# Substitutions in an antibody Fv against a MarR family regulator

The target is a MarR family winged helix-turn-helix transcriptional regulator from uncultured Megasphaera sp.

Target sequence: MDHLQAGHFFGIINRRSQAFITWACQAWNLSYSEYITLMALYQNDGCSQNDLCASLQSDKAMTARNVKLLEEKGFVRREQSGADKRFKYLSLTDQALAVQGKLESILKSWTDCVSRGIDEATLAKALSIMQLVADNAVHSDFALVWPEGREQHEK

Starting Fv, numbered sequentially along each chain: VH: EVQLLESGPELVRLGASVKVSCKASGYTSTGGRMYWVKQSHGKSLEWIGYINIGPGRTSYNQKFKGKATLTVDKSSSTAFMHLNSLTSEDSAVYYCARKPAPESIFRVNLYWGQGTSVTVSS VL: DIVMTQAAPSVPVTPGESVSISCRSSKSLLDVLGFIELYWFLQRPGQSPQLLIYRAFNRASGVPDRFSGSGSGTAFTLRISKVEAEDVGVYYCMQELEDTGTFGGGTKLDVK

Predicted structure:
Amino acid sequence: MDHLQAGHFFGIINRRSQAFITWACQAWNLSYSEYITLMALYQNDGCSQNDLCASLQSDKAMTARNVKLLEEKGFVRREQSGADKRFKYLSLTDQALAVQGKLESILKSWTDCVSRGIDEATLAKALSIMQLVADNAVHSDFALVWPEGREQHEK
Amino acid sequence: EVQLLESGPELVRLGASVKVSCKASGYTSTGGRMYWVKQSHGKSLEWIGYINIGPGRTSYNQKFKGKATLTVDKSSSTAFMHLNSLTSEDSAVYYCARKPAPESIFRVNLYWGQGTSVTVSS
Amino acid sequence: DIVMTQAAPSVPVTPGESVSISCRSSKSLLDVLGFIELYWFLQRPGQSPQLLIYRAFNRASGVPDRFSGSGSGTAFTLRISKVEAEDVGVYYCMQELEDTGTFGGGTKLDVK
């Protein structure tokens, strides 16, 4: 794999996806990061904020900010499980459920556009490969990837 | 490690009701879904429905609407399936299965209970 | 109503051989997020089902490399290379498109 070329392609795809989603979500006053957070909650209704943070591979402060904004906008509610304050979870509101189909269609429209000219079998294989690449990135140990960097951080 | 423990075998009469429980342990994450699956003796698996553990939101296969009711006791993290108006066709093993909130957006894990045998007698 | 069909109720195999198990859906299982919502399960004799493959292509945690999933559209295949004695059981495909699920009829793997 050409390492410079692969990094360039990932960068283009990410920047264009963010631009499109930001543009498409203006009707609901959602930023890109709020949209991504909400889409993860559609897959994980009732999860904790920590679960959501792990699912998104994001830092805790950013996740907390996005959850707060979604709550203020009426998409998410923070609830406690009974009397135990340690069991907090995030639930989708009826407002969020009512618009789920439209928000998901935004992503489908983008996926249809960028996958134009690719047959379903080839696309499915490509998605499987990209998922493996993403898993490798998520489970990477930076000190094992570039040991010289560990020495620099120990200064 | 996640473990699911279902309630013990049930022998019930025609027209009665039964409530099967499924309790998760060893699990620190909130959220996820509890699925319920039916298997009559010597037959294939049938998907009944699921419940979102936290909010209690449900989805049912059309065949089981009106027959099965799924609930969760939030204080004990125990899921329940209530079967009403039992007939001999309801005699089966009933499994619960937990899909926890994933550690990454794309990974799926599923943990199964041991199954609860329900026998409907006249 | 999405119908899942496993045309072969049983497939014989000799240990060490490879086998393929087929599943067909009545409609495409591609969801709006680009995932194919097709799942494979193994139920060994006397045991609960076990997830093998999720979203058509991905091995669940702890599932050996000899299991792989493939397919697209409405036709799906589970491949088992170098079958072992522990692979005996009934294999089910399942779809979970649009918040409801449906199992196929199952395919029994008969080790000769």
């Amino acid at each position: 794999m050409d390492h410079l070329q692969a990094g360039h392609f990932f960068g283009i795809i990410n920047r264009r996806s963010q631009a499109f989603i930001t543009w498409a979500c203006q009707a609901w006053n959602l930023s890109y990061s709020e949209y991504i957070t909400l889409m993860a909650l559609y897959q994980n209704d009732g999860c904790s904020q920590n679960d959501l943070c792990a699912s998104l591979q994001s830092d805790k402060a950013m996740t907390a900010r996005n959850v707060k904004l979604l709550e203020e906008k009426g998409f998410v509610r923070r609830e406690q499980s009974g009397a135990d304050k340690r069991f907090k979870y995030l639930s989708l509101t009826d407002q969020a459920l009512a618009v789920q189909g439209k928000l998901e269609s935004i992503l489908k429209s983008w996926t249809d556009c960028v996958s134009r000219g690719i047959d379903e079998a080839t696309l499915a294989k490509a998605l499987s490969i990209m998922q493996l690449v993403a898993d490798n990135a998520v489970h990477s140990d930076f000190a094992l990837v570039w040991p010289e960097g560990r020495e620099q951080h120990e200064k | 490690e996640v473990q699911l423990l279902e309630s013990g075998p049930e022998l019930v009469r025609l027209g009665a009701s039964v409530k099967v429980s499924c309790k998760a342990s060893g699990y620190t994450s909130t959220g996820g879904r509890m699925y319920w699956v039916k298997q009559s003796h010597g037959k294939s698996l049938e998907w009944i429905g699921y419940i979102n553990i936290g909010p209690g939101r449900t989805s049912y296969n059309q065949k089981f609407k009106g027959k099965a009711t799924l609930t969760v006791d939030k204080s004990s993290s125990t899921a329940f399936m209530h079967l009403n108006s039992l007939t001999s066709e309801d005699s089966a093993v009933y499994y619960c299965a937990r899909k926890p909130a994933p550690e990454s957006i794309f990974r799926v894990n599923l943990y199964w209970g041991q199954g609860t045998s329900v026998t409907v007698s006249s | 109503d999405i119908v899942m069909t496993q045309a072969a109720p049983s497939v014989p195999v000799t240990p060490g051989e490879s086998v393929s198990i087929s599943c067909r859906s009545s409609k495409s299982l591609l969801d709006v997020l680009g995932f194919i919502e097709l799942y494979w399960f193994l139920q060994r004799p006397g045991q609960s089902p076990q997830l093998l493959i999720y979203r058509a292509f991905n091995r669940a945690s702890g599932v050996p490399d000899r299991f792989s999933g493939s397919g697209s559209g409405t036709a799906f295949t589970l491949r088992i290379s170098k079958v072992e004695a522990e692979d005996v059981g009934v294999y089910y495909c399942m779809q979970e498109l649009e918040d409801t699920g449906t199992f196929g009829g199952g395919t029994k793997l008969d080790v000769k």

All structures and binding effects described here are computed, not measured.

## Heavy Pro102→Arg + light Val32→Pro + light Asn58→Asp

In the starting design, the first template, heavy Pro102 in CDR-H3 rests against target Asn44. Light Val32 in CDR-L1 contacts target Glu104 and Lys108, and light Asn58 in CDR-L2 grazes target Gln131.

The variant scores far below the template and is discarded. It cannot be placed reliably on the target. Removing one proline and adding another may reshape both loops, but the individual effects cannot be separated.

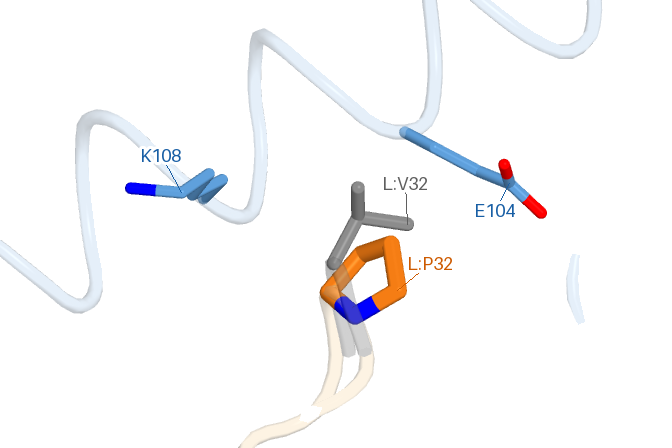
Light Val32→Pro, with the old side chain in gray, the new one in orange, and target Glu104 and Lys108 in blue. These views use one predicted model apiece and draw its polar contacts as dashes; the text counts only contacts that most of the models share.

## Heavy Ile105→Ala

Heavy Ile105 in CDR-H3 makes only glancing contact with target Ser55.

Predicted affinity is essentially unchanged, and the template stays. Alanine brushes the same serine, while light Leu33 gains contact with target Gln43. The branched isoleucine side chain apparently contributes little here.

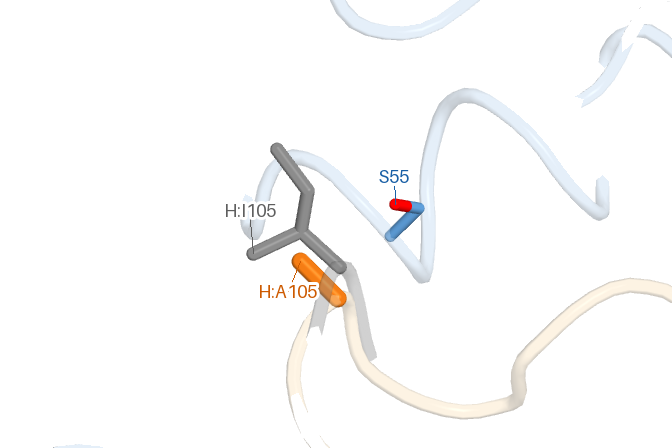
Heavy Ile105→Ala beside target Ser55.

## Heavy Gly54→Asn + heavy Ala101→Phe + heavy Ile105→Ala

Heavy Gly54 in CDR-H2 hydrogen-bonds through its backbone to target Tyr89. In CDR-H3, heavy Ala101 touches target Asp51, and heavy Ile105 skims target Ser55.

The modelled interface improves, and this variant becomes the template. Heavy Asn54 lies against target Gly46 and Tyr89, and heavy Phe101 spreads over target Asn44, Gly46, Cys47 and Asp51, although heavy Pro55 and Arg57 lose some contacts. Since heavy Ala105 is neutral alone, the gain probably comes from one or both larger side chains covering the target loop around Gly46.

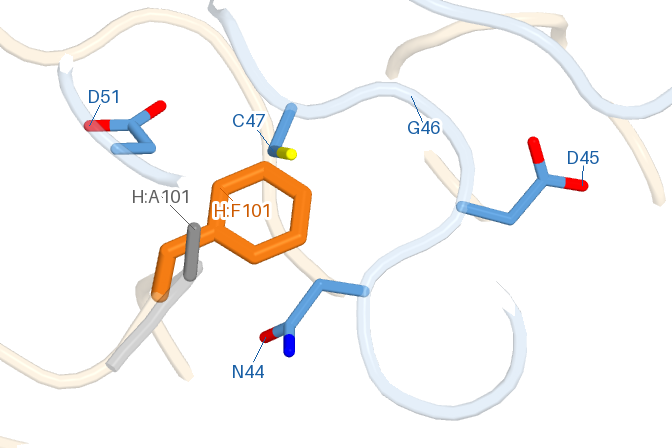
Heavy Ala101→Phe with target Asn44, Asp45, Gly46, Cys47 and Asp51.

## Heavy Asn54→Asp

This substitution puts a carboxylate in place of the amide of heavy Asn54, which sits against target Gly46 and Tyr89.

It is predicted to weaken binding greatly and is not kept. No dependable bound arrangement emerges. Because the two side chains are nearly the same size, charge is the likely cause: aspartate is costly to bury and could be repelled by nearby target Asp45 or Glu79.

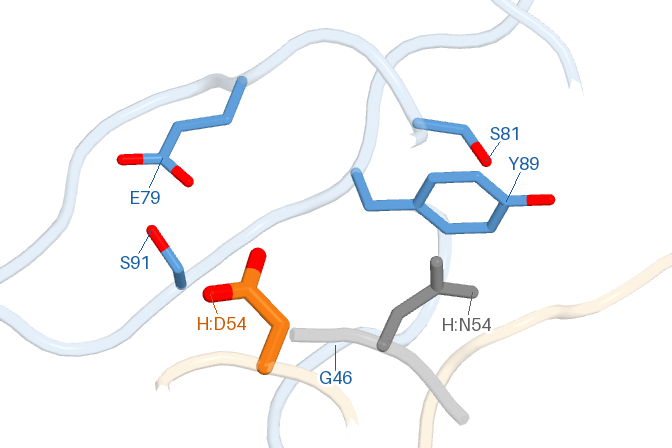
Heavy Asn54→Asp with target Gly46, Glu79, Ser81, Tyr89 and Ser91.

## Light Ser28→Ala

In the current template, light Ser28 in CDR-L1 forms a hydrogen bond with target Glu120.

The variant scores about level with the template, which is retained. Alanine makes no lasting target contact. The lost bond seems dispensable, perhaps because water satisfies the glutamate about as well as serine does.

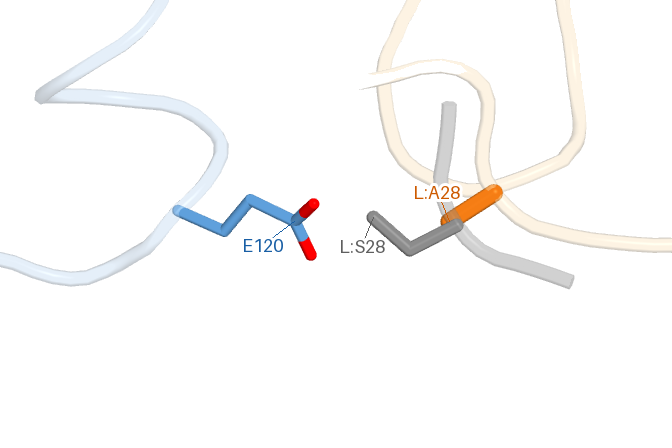
Light Ser28→Ala near target Glu120.

## Heavy Pro102→Glu

Heavy Pro102, next to the CDR-H3 phenylalanine introduced earlier, now only brushes target Asn44.

Predicted affinity is much lower, so proline stays. The variant has no trustworthy placement on the target, and so marginal a contact does not explain the loss. Proline may instead hold the loop in shape, which would also fit the result for the earlier variant containing arginine here.

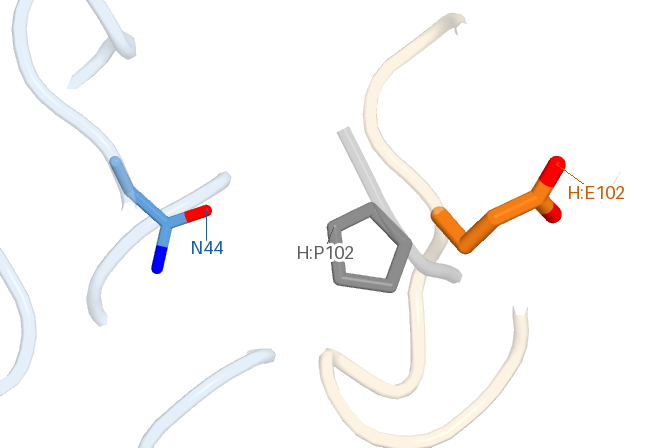
Heavy Pro102→Glu near target Asn44.

## Heavy Asn54→Thr + heavy Phe101→Trp + light Leu33→Met

Heavy Asn54 contacts target Gly46 and Tyr89, while heavy Phe101 covers target Asn44, Gly46, Cys47 and Asp51. Light Leu33 in CDR-L1 meets target Gln43.

The modelled interaction gets much weaker, and none of the substitutions is carried forward. The complex is too uncertain to assign contacts. Tryptophan may be too bulky, or branched threonine may fit CDR-H2 poorly, but no single substitution can be blamed.

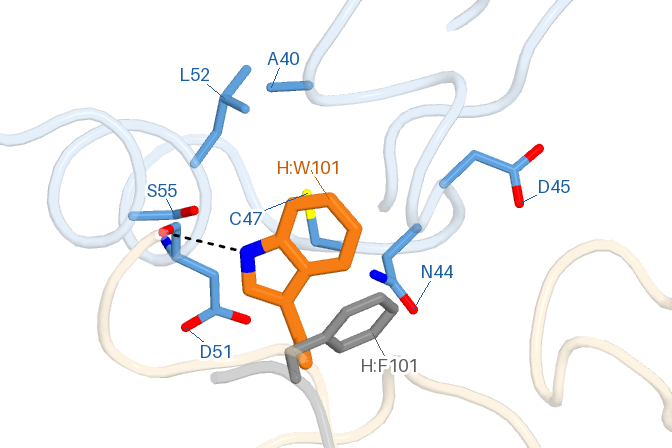
Heavy Phe101→Trp among target residues including Asn44, Cys47, Asp51 and Ser55.

## Light Leu33→Tyr

Light Leu33, whose aliphatic side chain leans on target Gln43, is exchanged for a longer aromatic residue.

The substitution is predicted to strengthen binding and enters the template. Tyrosine contacts target Met39, Gln43, Glu104 and Leu107 and hydrogen-bonds to Glu104. Its ring plausibly bridges these two helical segments, while its hydroxyl offers the acidic side chain a partner that leucine lacks.

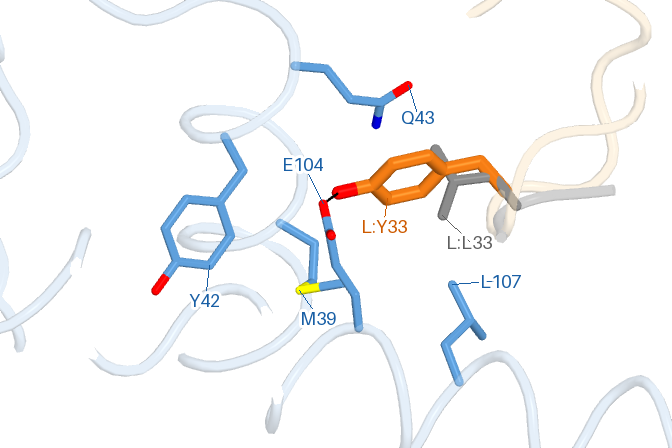
Light Leu33→Tyr with target Met39, Tyr42, Gln43, Glu104 and Leu107.

## Light Asn58→Asp

Light Asn58 in CDR-L2 now hydrogen-bonds to target Gln131.

The variant scores below the template and is set aside. Aspartate bonds to target Ser128 instead. Elsewhere, heavy Pro102 leaves target Asn44, heavy Arg107 loses its bond to target His139, and light Tyr33 fits less closely against target Glu104. Unlike asparagine, aspartate has no side-chain hydrogen-bond donor, and its change of partner may shift the whole Fv.

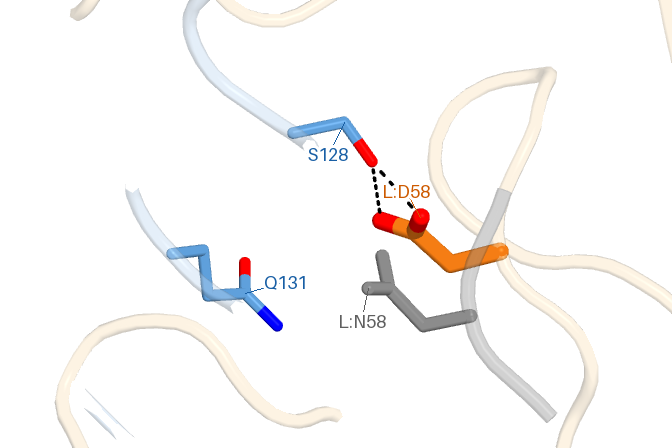
Light Asn58→Asp with target Ser128 and Gln131.

## Heavy Arg107→Ser

Heavy Arg107 in CDR-H3 forms a salt bridge with target Asp135, and both touches and hydrogen-bonds to target His139.

Predicted affinity is higher, making this variant the template. Serine has no persistent target contact. Heavy Phe101 gains contact with target Gly46 and loses Ser55, and heavy Pro102 leaves target Asn44. These changes do not readily explain the gain; possibly, ordering and desolvating the long arginine costs more than its interactions return.

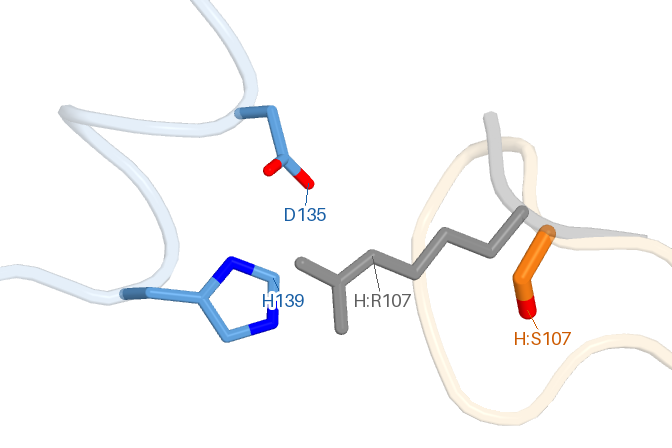
Heavy Arg107→Ser with target Asp135 and His139.

## Heavy Phe106→Leu + light Leu30→Ile + light Phe57→Tyr

Heavy Phe106 in CDR-H3 lies along a target helix at Gln131, Ala134 and Asp135. Light Leu30 in CDR-L1 grazes target Leu123 and Leu127, and light Phe57 in CDR-L2 contacts target Ser128.

The modelled interface deteriorates sharply, and the template stands. Heavy Leu106 still touches target Ala134 and Asp135, with a backbone bond to Gln131. Light Ile30 meets target Glu120, and light Tyr57 covers target Ala124 and Ser128. However, light Tyr33 loses its bond to target Glu104, and heavy Phe101 and light Val32 lose some packing. Together, the substitutions may displace the Fv from more valuable contacts.

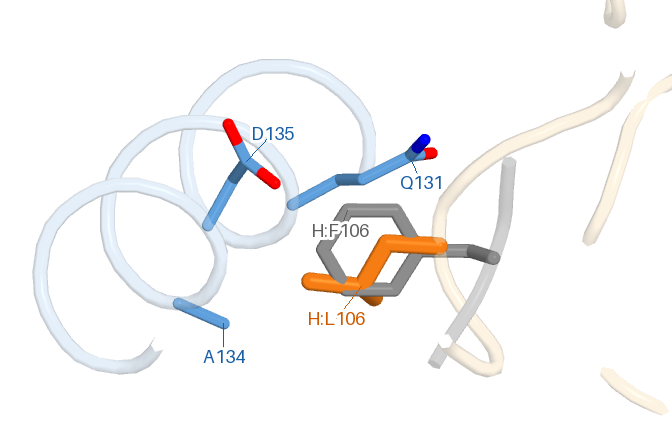
Heavy Phe106→Leu with target Gln131, Ala134 and Asp135.

## Light Tyr33→Leu

Light Tyr33, which contacts target Met39 and Gln43 and hydrogen-bonds to target Glu104, returns to its starting identity.

This is predicted to weaken binding substantially, so tyrosine remains. Leucine reaches only target Gln43, and neighbouring light Val32 loses target Lys108. The reversal supports the inference that this site rewards tyrosine's reach and polar tip, though it does not separate ring from hydroxyl.

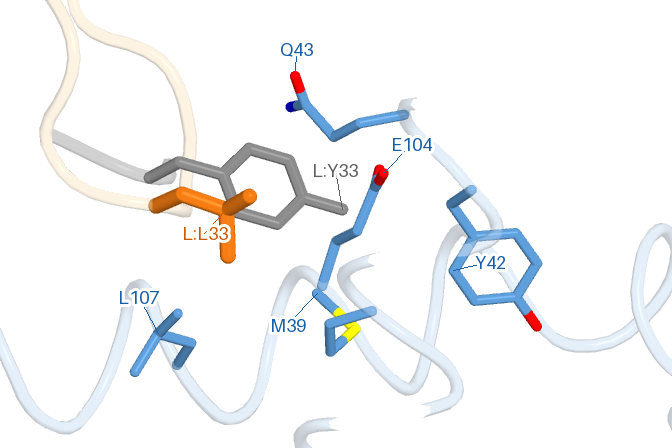
Light Tyr33→Leu with target Met39, Tyr42, Gln43, Glu104 and Leu107.

## Heavy Pro55→Thr + heavy Arg57→Asn

In CDR-H2, heavy Pro55 rests on target Tyr89 and Ser91, and heavy Arg57 forms a salt bridge with target Asp45.

The modelled interaction gets stronger, and both substitutions join the template. Heavy Thr55 keeps contact with target Tyr89, while heavy Asn57 hardly reaches target Asp45. New hydrogen bonds link heavy Asn52 to the target Asp45 backbone, and heavy Asn54 to the target Gly46 backbone and to Tyr89. The pair may let the loop settle into better bonding geometry, but neither substitution is tested alone.

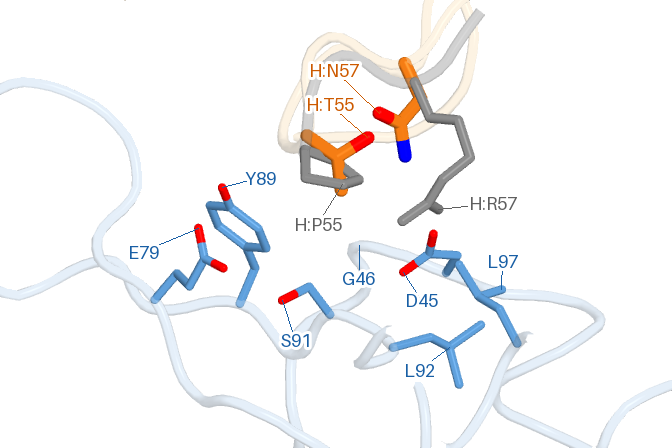
Heavy Pro55→Thr + heavy Arg57→Asn with target residues including Asp45, Gly46, Tyr89 and Ser91.

## Light Leu30→Tyr + light Val32→Trp

In CDR-L1, light Leu30 skims target Leu127, and light Val32 sits against target Glu104 and Lys108.

The variant scores far below the template and is dropped. Light Tyr30 contacts target Glu120 and Ala124 and bonds to the Glu120 backbone, while light Trp32 retains only target Glu104. CDR-H3 loses contacts with target Asp45, Ala54 and His139. Added bulk on the light chain may tilt the heavy chain away, though either substitution could be responsible.

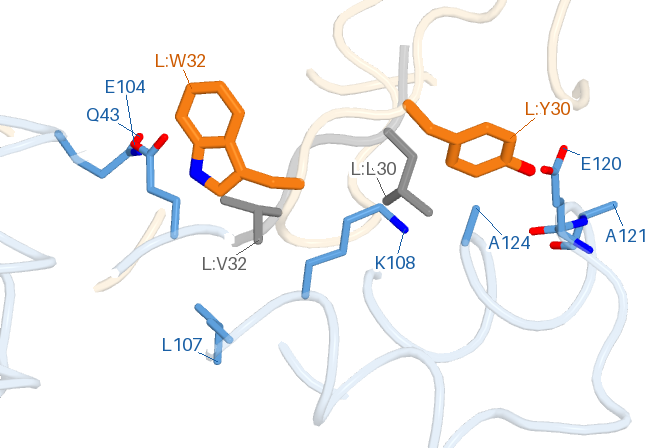
Light Leu30→Tyr + light Val32→Trp with target residues including Glu104, Lys108, Glu120 and Ala124.

## Heavy Asn52→Ile + heavy Asn54→Asp

Heavy Asn52 and Asn54 hydrogen-bond to the target backbone at Asp45 and Gly46, respectively. Heavy Asn54 also engages target Tyr89.

Predicted affinity is far lower, and both asparagines stay. No reliable complex is obtained. Neither new side chain can donate a hydrogen bond, which may undo the pairing with the target loop. Aspartate alone causes a large loss in an earlier template, so isoleucine's share is unknown.

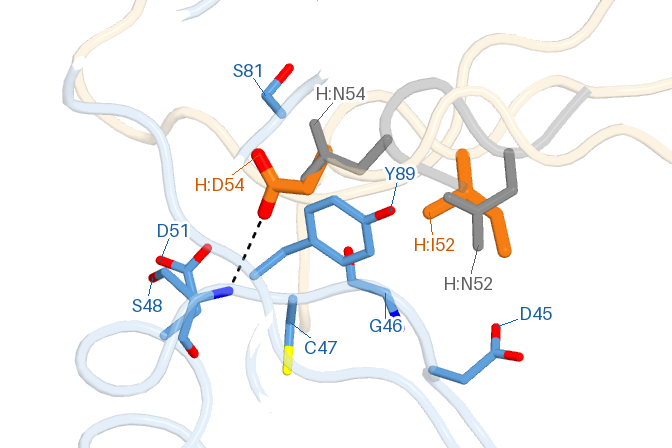
Heavy Asn52→Ile + heavy Asn54→Asp with target residues including Asp45, Gly46, Asp51 and Tyr89.

## Heavy Asn52→Tyr + heavy Ala105→Leu + light Phe35→Tyr

Heavy Asn52 bonds to the backbone of target Asp45, and heavy Ala105 pairs backbone to backbone with target Ala54. Light Phe35 in CDR-L1 touches target Gln131.

The modelled interface deteriorates markedly, leaving the template unchanged. Heavy Tyr52 and Leu105 touch target Asp45 and Gln57, respectively, without the former bonds, and light Tyr35 has no stable contact. Heavy Thr55 and Asn57 gain bonds to target Asp45, but bonds to target His139 and Glu120 disappear. The larger side chains may collectively prevent a close fit.

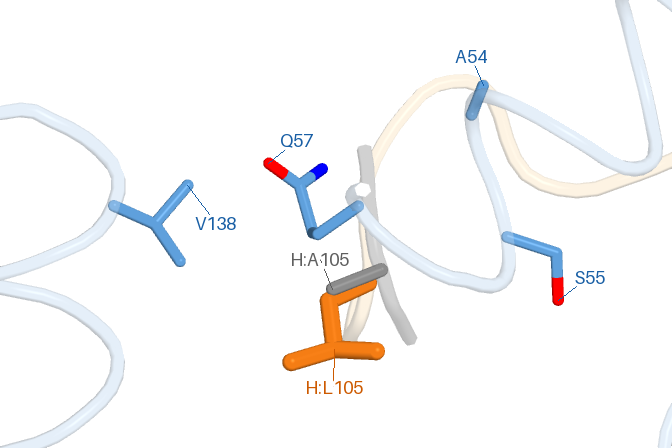
Heavy Ala105→Leu with target Ala54, Ser55, Gln57 and Val138.

## Heavy Ser104→Ala

Heavy Ser104 in CDR-H3 hydrogen-bonds to target His139, and the substitution removes its hydroxyl.

The modelled interaction gets weaker, so serine is retained. Alanine only brushes target Ala54, Gln57, Val138 and His139, and light Phe35 loses contact with target Gln131. Unlike the hydroxyl of light Ser28, this one appears to help seat the Fv.

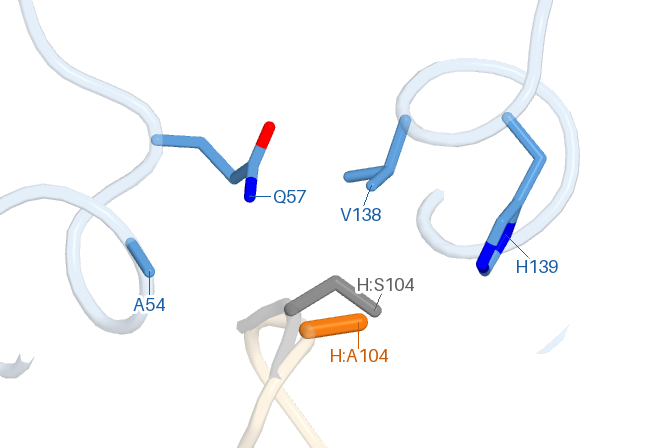
Heavy Ser104→Ala with target Ala54, Gln57, Val138 and His139.

## The final design

The best design is the template established by heavy Pro55→Thr + heavy Arg57→Asn. It also carries heavy Gly54→Asn, Ala101→Phe, Ile105→Ala and Arg107→Ser, and light Leu33→Tyr. Its predicted affinity is far higher than that of the starting design, and its interface is modelled with confidence.

Final sequence: VH: EVQLLESGPELVRLGASVKVSCKASGYTSTGGRMYWVKQSHGKSLEWIGYININTGNTSYNQKFKGKATLTVDKSSSTAFMHLNSLTSEDSAVYYCARKPFPESAFSVNLYWGQGTSVTVSS VL: DIVMTQAAPSVPVTPGESVSISCRSSKSLLDVYGFIELYWFLQRPGQSPQLLIYRAFNRASGVPDRFSGSGSGTAFTLRISKVEAEDVGVYYCMQELEDTGTFGGGTKLDVK

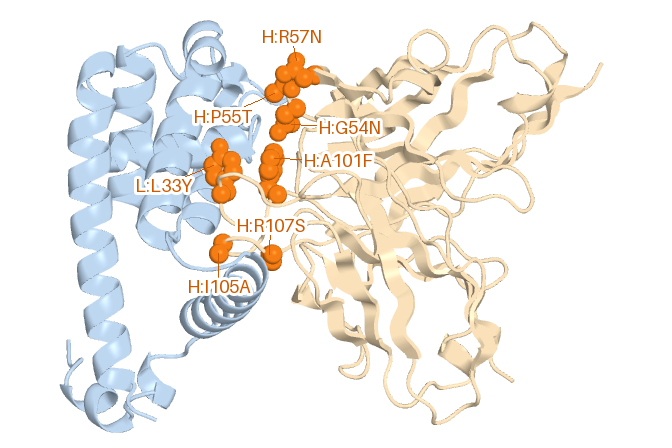
The whole final complex, with the target in pale blue, the binder in pale orange and side chains that differ from the start as orange spheres.

## What the predictions favor against this target

Around target Asn44 to Asp51 and Tyr89, the predictions favor neutral amides at heavy 52 and 54 for bonding to the backbone, with phenylalanine at heavy 101 covering the loop. Heavy Thr55 and Asn57 are favored as a pair. The rest of CDR-H3 suits proline at 102, a small hydroxyl at 104 facing target His139, and serine over arginine at 107.

On the light chain, the clearest preference is tyrosine at 33, spanning target Met39, Gln43, Glu104 and Leu107, while asparagine at 58 suits target Gln131. Heavy Phe106 and light Phe35 and Phe57 line the target helix from Ala124 to Ala134, and compact light Val32 meets target Glu104 and Lys108, although these positions are varied only in combinations.

The predictions disfavor acidic side chains at heavy 54, heavy 102 and light 58 and, less certainly, extra bulk at heavy 52 and 101 or light 30 and 32. Salt bridges to target Asp45 and Asp135 appear dispensable: the favored interface relies on aromatic packing and well-placed hydrogen bonds from uncharged binder residues.